Mutating a minibinder against a Herbiconiux DUF1508 domain-containing protein

Target, the DUF1508 domain-containing protein from Herbiconiux: MSETSRVVFSSFRAGGDPMLDSWNRFRQVVAPVSSAGSPERAGSRPGVASTIASGAAERTGIWRILATNNRELCRSAHVYPSFSSARAHVLQLRDRIDELVVTPVIGPRPGSRGWYMTLNGVVVVTCGRWYGAAASSAEAASASLEELARAAISEAARDVTAPGRRAPGRPAPRTATDRPAW

Starting binder: SFEEEKEELEELIEERYREALELKAAIDASGKATPAQKARAKEIFEEYEELMDRYYDVNELDDDLTDLDEEVAEEITGYENDVELFLAQVLKQ

Here is the predicted structure of the unmutated complex.
Amino acid sequence: MSETSRVVFSSFRAGGDPMLDSWNRFRQVVAPVSSAGSPERAGSRPGVASTIASGAAERTGIWRILATNNRELCRSAHVYPSFSSARAHVLQLRDRIDELVVTPVIGPRPGSRGWYMTLNGVVVVTCGRWYGAAASSAEAASASLEELARAAISEAARDVTAPGRRAPGRPAPRTATDRPAW
Amino acid sequence: SFEEEKEELEELIEERYREALELKAAIDASGKATPAQKARAKEIFEEYEELMDRYYDVNELDDDLTDLDEEVAEEITGYENDVELFLAQVLKQ
């Protein structure tokens, strides 16, 4: 039983995971362009020593903050190549909590409201769902900011290996207590 | 029981999601939603909203029901977001 809100990590196989596809669709709607951050130059600097990736990452992951009843409070605005990078980013955001800026968002239906947070103009956190009123959305953003500062940070990730555990005939995915491939 | 009701709602929610996906596929194949398909999309959304309201109510009746399965809750949130986006797209046509 969780006694506090928790930061949890989910790992997906690269390419084709329906849960990650759904996350991507929502991410594009809530904060459709990361151009609020610094401009990303197309060219790489010739003088920077490059670490050539020896292969594509097999898995990518995200994090969420869950309330004590496992309702999602917020989610990362990025995917990460590893558990350690995702966890490190959460710690960085926590260290710089006072620099986060909440921006309200109008959702895809009339009356839908959401939000995202930026750090130095880069979207780093978003709401996990739409709210039916601006006040409810603002309250959720404030709660998410508070819990980002204090939530227990999980030390393992859950592997998401298949379409939903509710699919007929499919075994349940393993819990977050397993060592992640990610 | 709360556990039994929770599981039944999860199944019904998933069924509505599959119906939404099937309808979306049909609309995508034809390129335009018919008035009947728009009416069906709205009906699915209304049923979906009622199921989600009941689902969250069951899970709020007992704060110790933190045994919402983390994966199932994640899937259901994804379904909710997708259904909302689908409905908005269909009704704008």
């Amino acid at each position: 039983m969780s006694e506090t809100s928790r930061v949890v990590f989910s790992s997906f196989r690269a390419g084709g995971d329906p849960m990650l596809d759904s996350w991507n669709r929502f991410r594009q709607v809530v904060a459709p362009v990361s151009s609020a951050g610094s401009p990303e130059r197309a060219g790489s600097r010739p003088g920077v020593a490059s670490t050539i990736a020896s292969g594509a990452a097999e898995r990518t992951g995200i994090w969420r903050i869950l309330a004590t009843n496992n309702r999602e409070l917020c989610r990362s605005a990025h995917v990460y190549p590893s558990f350690s990078s995702a966890r490190a980013h959460v710690l960085q955001l926590r260290d710089r909590i006072d620099e986060l800026v909440v921006t309200p968002v109008i959702g895809p239906r009339p009356g839908s409201r959401g939000w995202y947070m930026t750090l130095n103009g880069v979207v780093v956190v978003t709401c996990g769902r739409w709210y039916g009123a601006a006040a409810s959305s603002a309250e959720a953003a404030s709660a998410s900011l508070e819990e980002l500062a204090r939530a227990a940070i999980s030390e393992a990730a859950r592997d998401v290996t298949a379409p939903g555990r509710r699919a007929p005939g499919r075994p349940a995915p393993r819990t977050a207590t397993d060592r992640p491939a990610w | 029981s709360f556990e039994e009701e929770k599981e039944e709602l999860e199944e019904l929610i998933e069924e509505r999601y599959r119906e939404a996906l099937e309808l979306k596929a049909a609309i995508d194949a034809s390129g335009k939603a018919t008035p009947a398909q728009k009416a069906r999309a709205k009906e699915i959304f209304e049923e979906y909203e009622e199921l989600m309201d009941r689902y969250y109510d069951v899970n709020e009746l007992d704060d110790d029901l933190t045994d919402l399965d983390e994966e199932v809750a994640e899937e259901i949130t994804g379904y909710e977001n997708d259904v909302e986006l689908f409905l908005a797209q269909v009704l704008k046509q």

Every structure and every effect on binding here is a computational prediction, and none has been measured.

1. The variant combines E75D and E84K, both in the binder's third helix. Glu75 rests against target Met19 and hydrogen-bonds to the backbone of Gly164 and Arg165. Glu84 lies against target Trp130, salt-bridges to Arg109 and hydrogen-bonds to Ser112. The model suggests that this variant binds far worse than the baseline, the starting design. It finds no reliable placement. Lysine may be repelled by Arg109, though the shorter aspartate could also contribute.

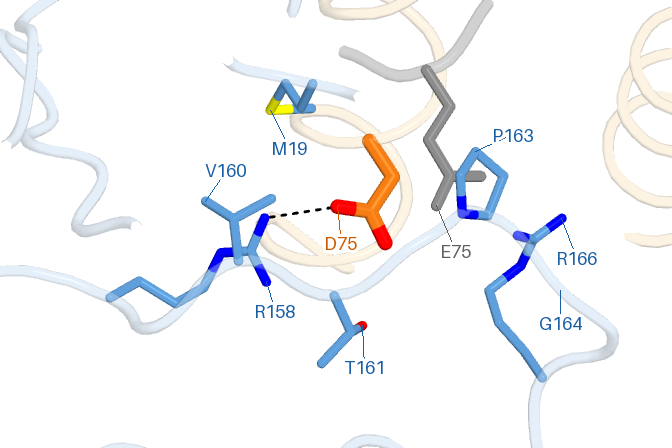
E75D near target Met19, Gly164 and Arg166, with the old side chain gray, the new one orange and target residues blue. Only one of the repeated predictions is pictured each time, with dashes for its possible hydrogen bonds; only those that persist from model to model count as bonds in the text.

2. N81R is paired with E84K. Binder Asn81 touches target Phe26 and hydrogen-bonds to the Gly128 backbone, while Glu84 pairs with Arg109. The predicted effect on binding is strongly negative. No dependable complex emerges. Both mutations bring positive charge toward an arginine-rich surface, a plausible but unseparated cause.

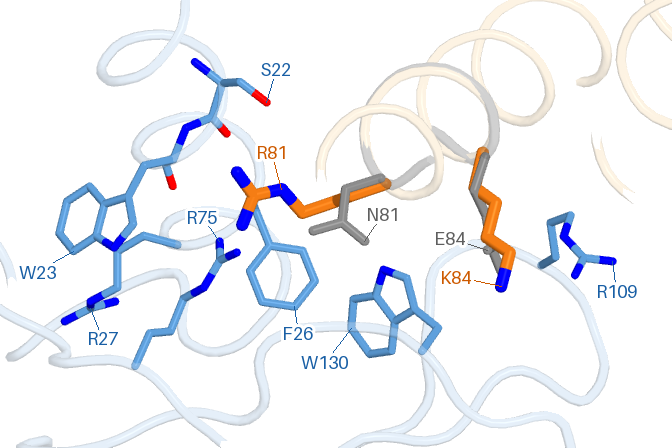
N81R and E84K, overlaid on the earlier pose, with target Phe26, Arg109 and Trp130.

3. D69Y and D82S replace two aspartates in the third helix. Asp69 has no consistent target contact, whereas Asp82 hydrogen-bonds to target Ser22 and salt-bridges to Arg25. The pair greatly weakens predicted binding. The binder's position is uncertain. Serine cannot keep the salt bridge, which may matter, but the bulky tyrosine is also a suspect.

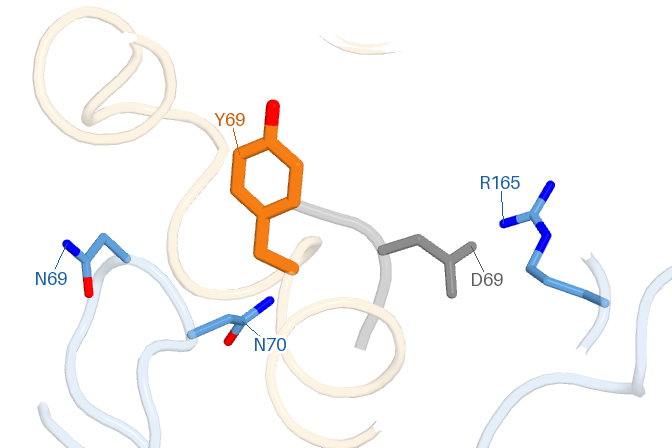
D69Y, overlaid on the earlier pose, with target Asn69, Asn70 and Arg165.

4. Next come T66W and E84I. Thr66, in the loop before the third helix, only grazes target Asn69 and Asn70; Glu84 contacts target Arg109, Ser112 and Trp130. These mutations are expected to weaken the complex greatly. The model cannot settle on an arrangement. Isoleucine offers no polar group to Ser112 or Arg109, and tryptophan may crowd the loop.

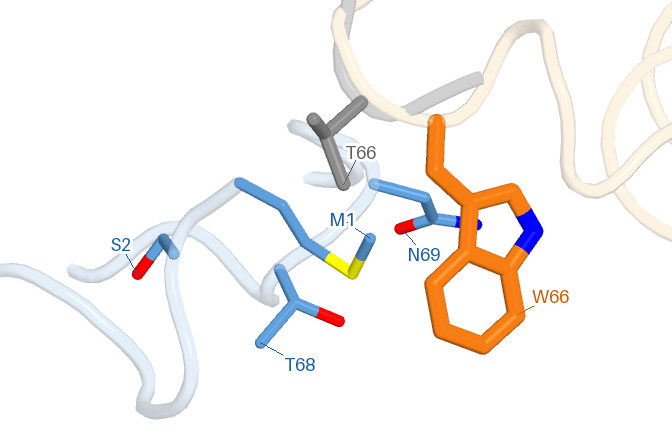
T66W with target Met1, Ser2, Thr68 and Asn69.

5. F45Y alters a second-helix ring that leans on target Arg109, and N81A trims the residue that meets target Phe26 and Gly128. With both in place, the modelled binder appears to fall far short of the baseline. There is no trustworthy structure to inspect. Alanine cannot make the side-chain hydrogen bonds of asparagine, although the added tyrosine hydroxyl may share responsibility.

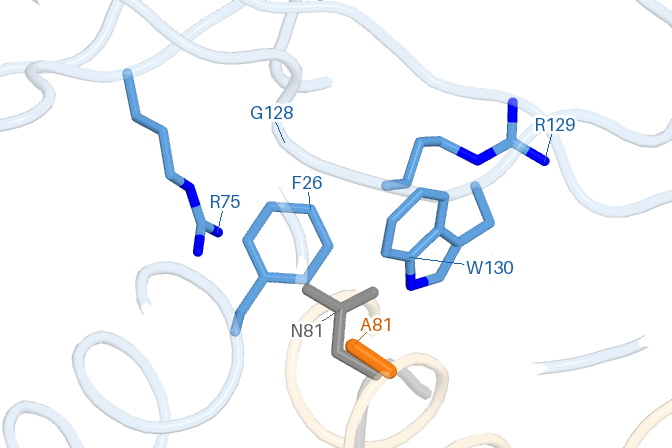
N81A, overlaid on the earlier pose, with target Phe26, Gly128 and Trp130.

6. E75M replaces the glutamate beside target Met19 and Gly164, while N81Q lengthens the amide bonded to target Gly128. By prediction, the variant binds much worse. Its placement is unresolved. Every substitution of Asn81 so far accompanies a large loss, hinting at a need for its exact length and polarity, but none is tested alone.

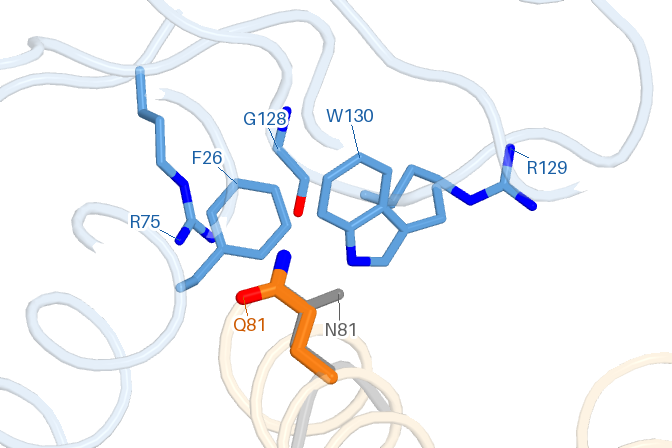
N81Q, overlaid on the earlier pose, with target Phe26, Gly128 and Trp130.

7. T66N changes the loop residue skimming target Asn69 and Asn70, and E84Y replaces the partner of target Arg109, Ser112 and Trp130. The computed effect on binding is about neutral, so the baseline stays. Binder Asn66 only brushes target Asn70. Tyr84 lies against Pro108, Arg109 and Trp130 and keeps the hydrogen bond to Ser112. The salt bridge thus seems dispensable when an aromatic ring and hydroxyl can compensate, which neither lysine nor isoleucine provides.

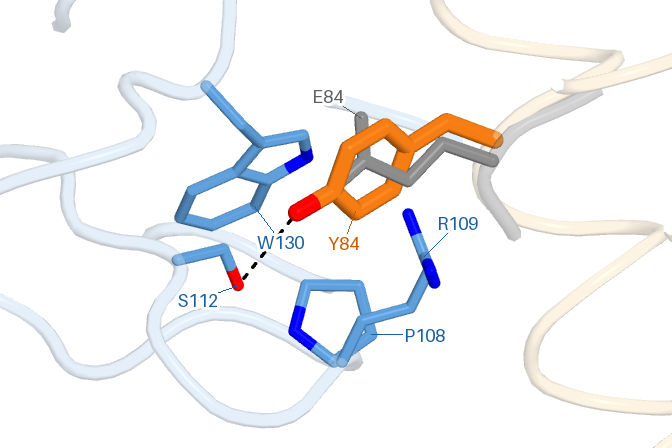
E84Y with target Pro108, Arg109, Ser112 and Trp130.

8. E75K, alone, reverses the charge of the residue touching target Met19 and bonded to the Gly164 and Arg165 backbone. It greatly improves predicted binding and becomes the baseline. Lys75 keeps the Met19 contact but loses those hydrogen bonds. Elsewhere, binder Asn59 and Leu65 now meet target Asn69, with Asn59 bonding to its backbone. Releasing the target loop may let the binder seat better, though the local contacts do not explain the gain. Aspartate and methionine here came with other mutations and cannot be judged separately.

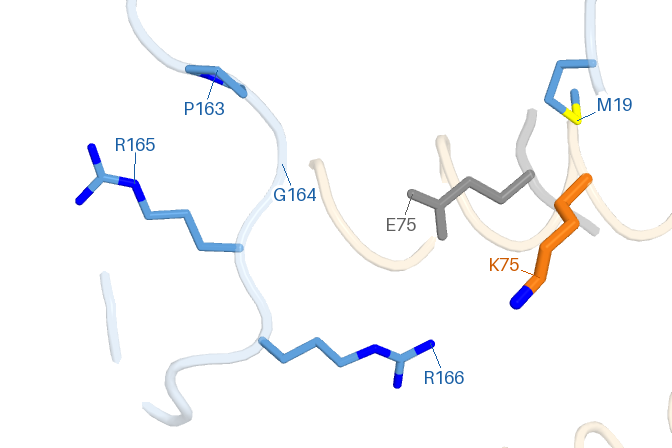
E75K with target Met19, Pro163, Gly164, Arg165 and Arg166.

9. D82I and L87Q swap polar and nonpolar character at two third-helix sites. Asp82 engages target Ser22 and Arg25, and Leu87 rests on target Arg109. The combination is expected to leave a far weaker complex. No convincing binding mode is found. Isoleucine cannot make the polar bonds of aspartate, and glutamine may suit the hydrocarbon stem of Arg109 less well than leucine.

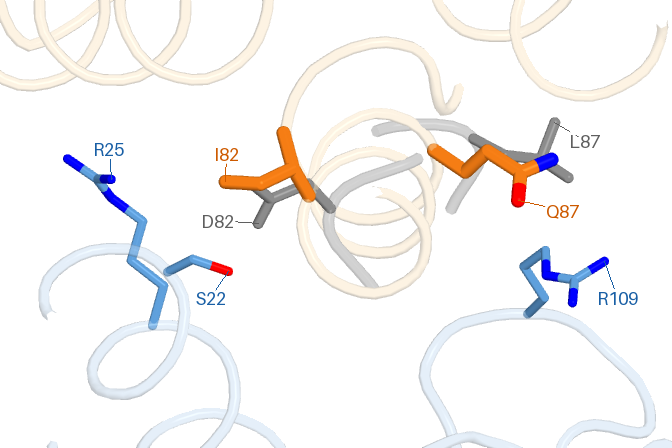
D82I and L87Q with target Ser22, Arg25 and Arg109.

10. E10S shortens a first-helix residue that now just brushes target Arg166. N59L replaces the second-helix residue bonded to the backbone of target Asn69. The modelled variant appears to match the baseline and is not kept. Ser10 has no regular partner, and Leu59 still touches Asn69 without the hydrogen bond. That bond is therefore probably not the main source of the gain from E75K.

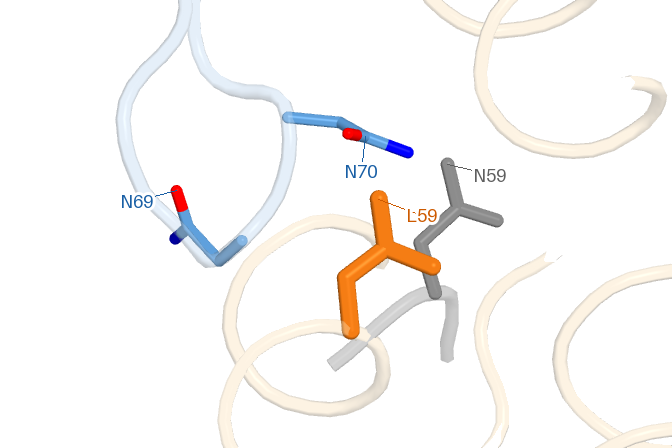
N59L with target Asn69 and Asn70.

11. F45M replaces the ring against target Arg109, and D69S changes an aspartate lightly touching target Asn70. The prediction is for much poorer binding. Met45 scarcely reaches Arg109, while Ser69 remains marginal. Binder Leu68 and Leu85 also lose contact with target Arg166 and Arg25, respectively. A flat ring may support the arginine better than a flexible chain, but the lost negative charge could count too.

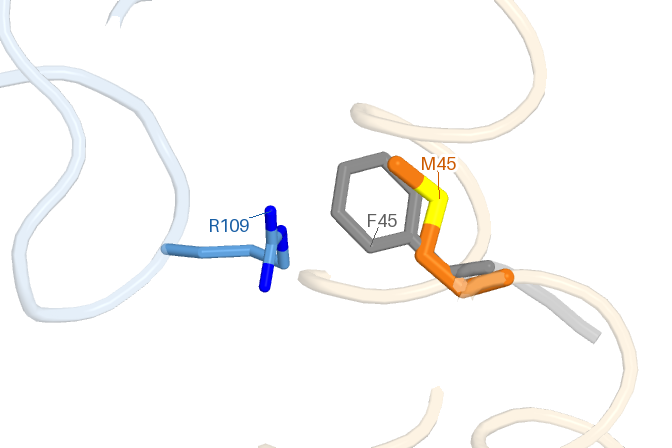
F45M with target Arg109.

12. L87V, alone, shortens the leucine resting on target Arg109. The computed effect is strongly negative. Val87 makes no lasting target contact, the binder moves, and its Tyr56 and Asn59 lose contacts with target Asn70 and Asn69, respectively. Leucine's reach seems to anchor this end of the helix, and valine's lower helix propensity may add to the cost.

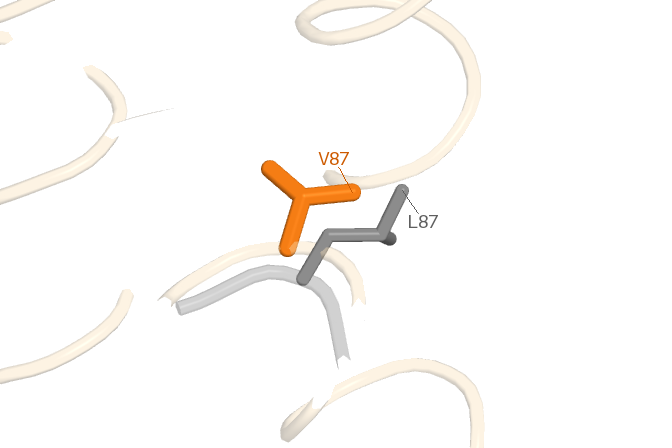
L87V, with the old binder overlaid on the new pose and no target residue near enough to draw.

13. Y56F removes the hydroxyl from a second-helix ring touching target Asn70 and Arg71. G78F adds a side chain in the third helix, where glycine offers only a backbone hydrogen bond to target Ser22. The pair improves predicted binding and joins E75K in the baseline. Phe78 keeps that bond and nestles against target Met19, Ser22, Trp23 and Arg64. Phe56 retains its neighbors and adds contact and a backbone hydrogen bond with target Asn69. Filling the partly hydrophobic space beside Trp23 is an attractive explanation, but neither mutation is isolated.

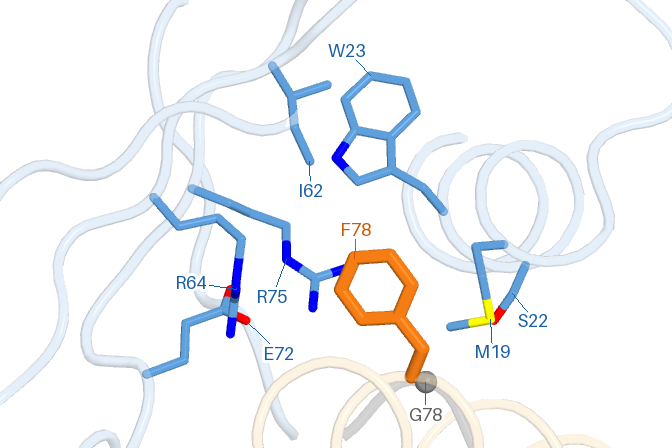
G78F with target Met19, Ser22, Trp23 and Arg64.

14. D64E lengthens a loop residue at the fringe of target Met1. It is expected to leave the complex essentially unchanged, and Asp64 stays. Glu64 is just as peripheral. Binder Asp67 gains a salt bridge to target Arg174 while binder Glu7 leaves Arg166, possibly an even trade at the edge of the interface.

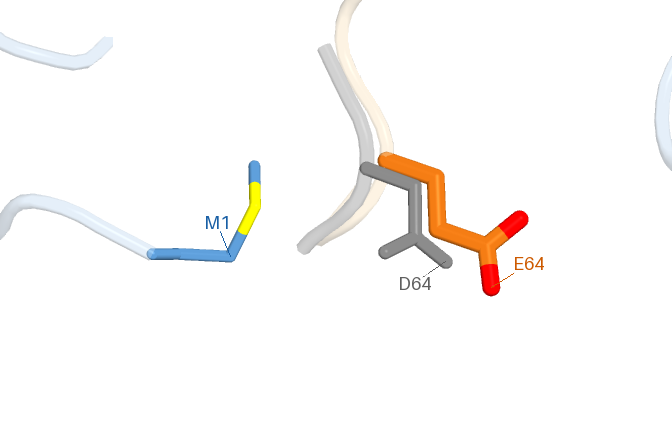
D64E with target Met1.

15. E70A and D82N each remove a third-helix negative charge. Glu70 salt-bridges to target Arg6 and Arg158 and touches Val8 and Leu66; Asp82 binds target Ser22 and Arg25. In the model, the variant appears to underperform the baseline. The binder repositions, and Ala70 makes only glancing contacts. Asn82 hydrogen-bonds to both Ser22 and Arg25 but cannot form a salt bridge. Weaker attraction to the target's arginines may be responsible.

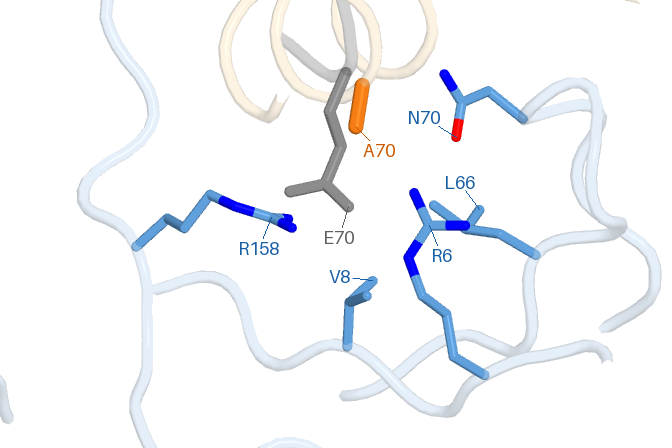
E70A with target Arg6, Val8, Leu66 and Arg158.

16. E70N, alone, neutralizes the same glutamate between target Arg6 and Arg158. Predicted binding is about the same, and Glu70 is retained. The new asparagine touches the target only faintly, while binder Asn81 gains a hydrogen bond to target Arg75. The salt bridges of Glu70 thus look expendable, suggesting that the previous loss comes from D82N, from alanine specifically, or from their combination.

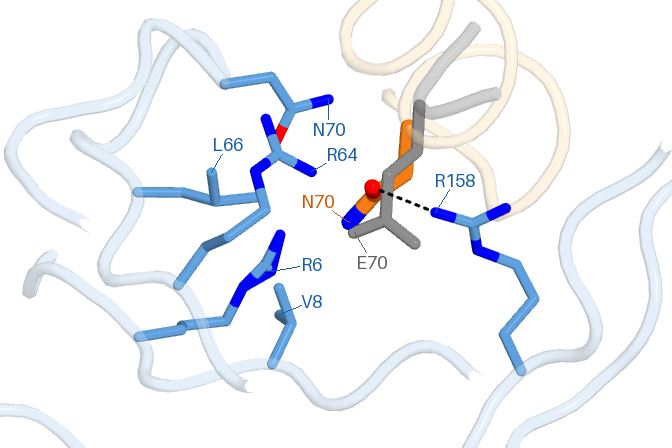
E70N with target Arg6, Val8, Arg64, Leu66 and Arg158.

17. F78T and L87A shrink the ring against target Met19, Ser22, Trp23 and Arg64 and the leucine against target Arg109. The predicted effect is a large loss of binding. Thr78 reaches only Met19, Ala87 has no persistent contact, and the binder sits differently. A new salt bridge from binder Glu49 to target Arg109 does not compensate. Given the L87V result, shortening Leu87 could be enough to explain this.

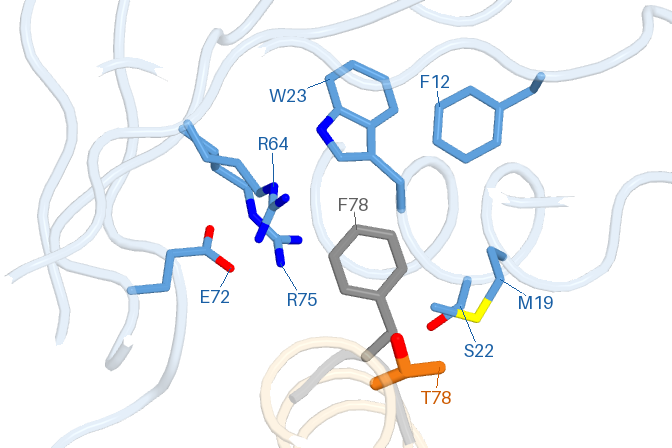
F78T with target Met19, Ser22, Trp23 and Arg64.

18. L65I changes the branching of a loop residue touching target Asn69, and F78M replaces the ring beside target Trp23 and Arg64. The pair weakens computed binding. Ile65 still meets Asn69. Met78 keeps Met19 and Ser22 but loses Trp23 and Arg64, so the missing aromatic surface is the likelier cause, although L65I is not excluded.

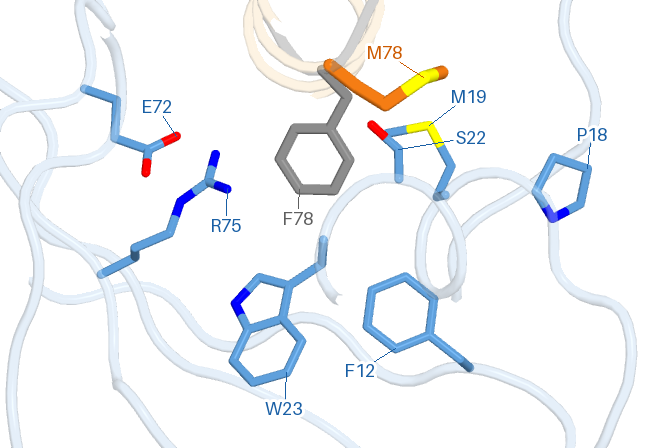
F78M with target Met19, Ser22 and Trp23.

The best design is the variant from trial 13, carrying Y56F, E75K and G78F. Its interface is modelled with confidence, and it is predicted to bind far better than the start.

Final binder: SFEEEKEELEELIEERYREALELKAAIDASGKATPAQKARAKEIFEEYEELMDRYFDVNELDDDLTDLDEEVAEKITFYENDVELFLAQVLKQ

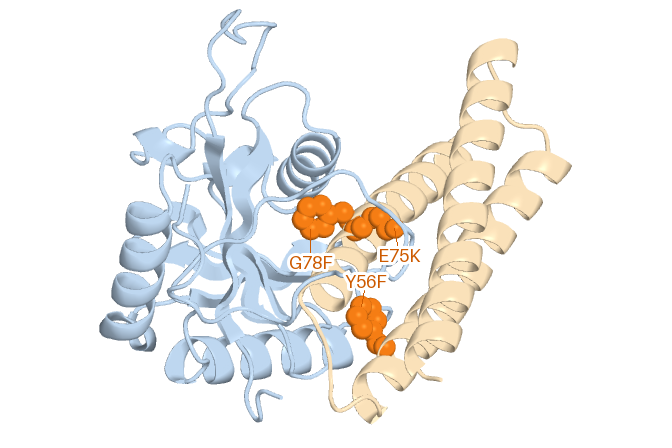
The whole final complex, with the target pale blue, the binder pale orange and side chains that differ from the start as orange spheres.

The predictions favor a binder whose third helix carries most of the interface. The firmest preferences, from single mutations, are lysine over glutamate at binder position 75 and leucine over valine at 87, facing target Arg109. Paired mutations point to phenylalanine at 78, beside target Met19, Trp23 and Arg64, and second-helix phenylalanines at 45, against Arg109, and 56, against Asn69, Asn70 and Arg71. They also support Asn81 for target Phe26 and Gly128, Asp82 for Ser22 and Arg25, and glutamate or tyrosine at 84 for Arg109 and Trp130. Binder Glu74, which pairs with target Arg64 and Arg158, remains untested.

Binder positions 10, 59, 64, 66 and 70 each tolerate at least one substitution, so a modelled polar contact need not be essential. The predictions argue against shrinking residues 78 or 87, placing lysine or isoleucine at 84, and casually replacing Asn81 or Asp82. On this arginine-rich target, they favor well-placed aromatic and hydrophobic side chains, with charges chosen site by site.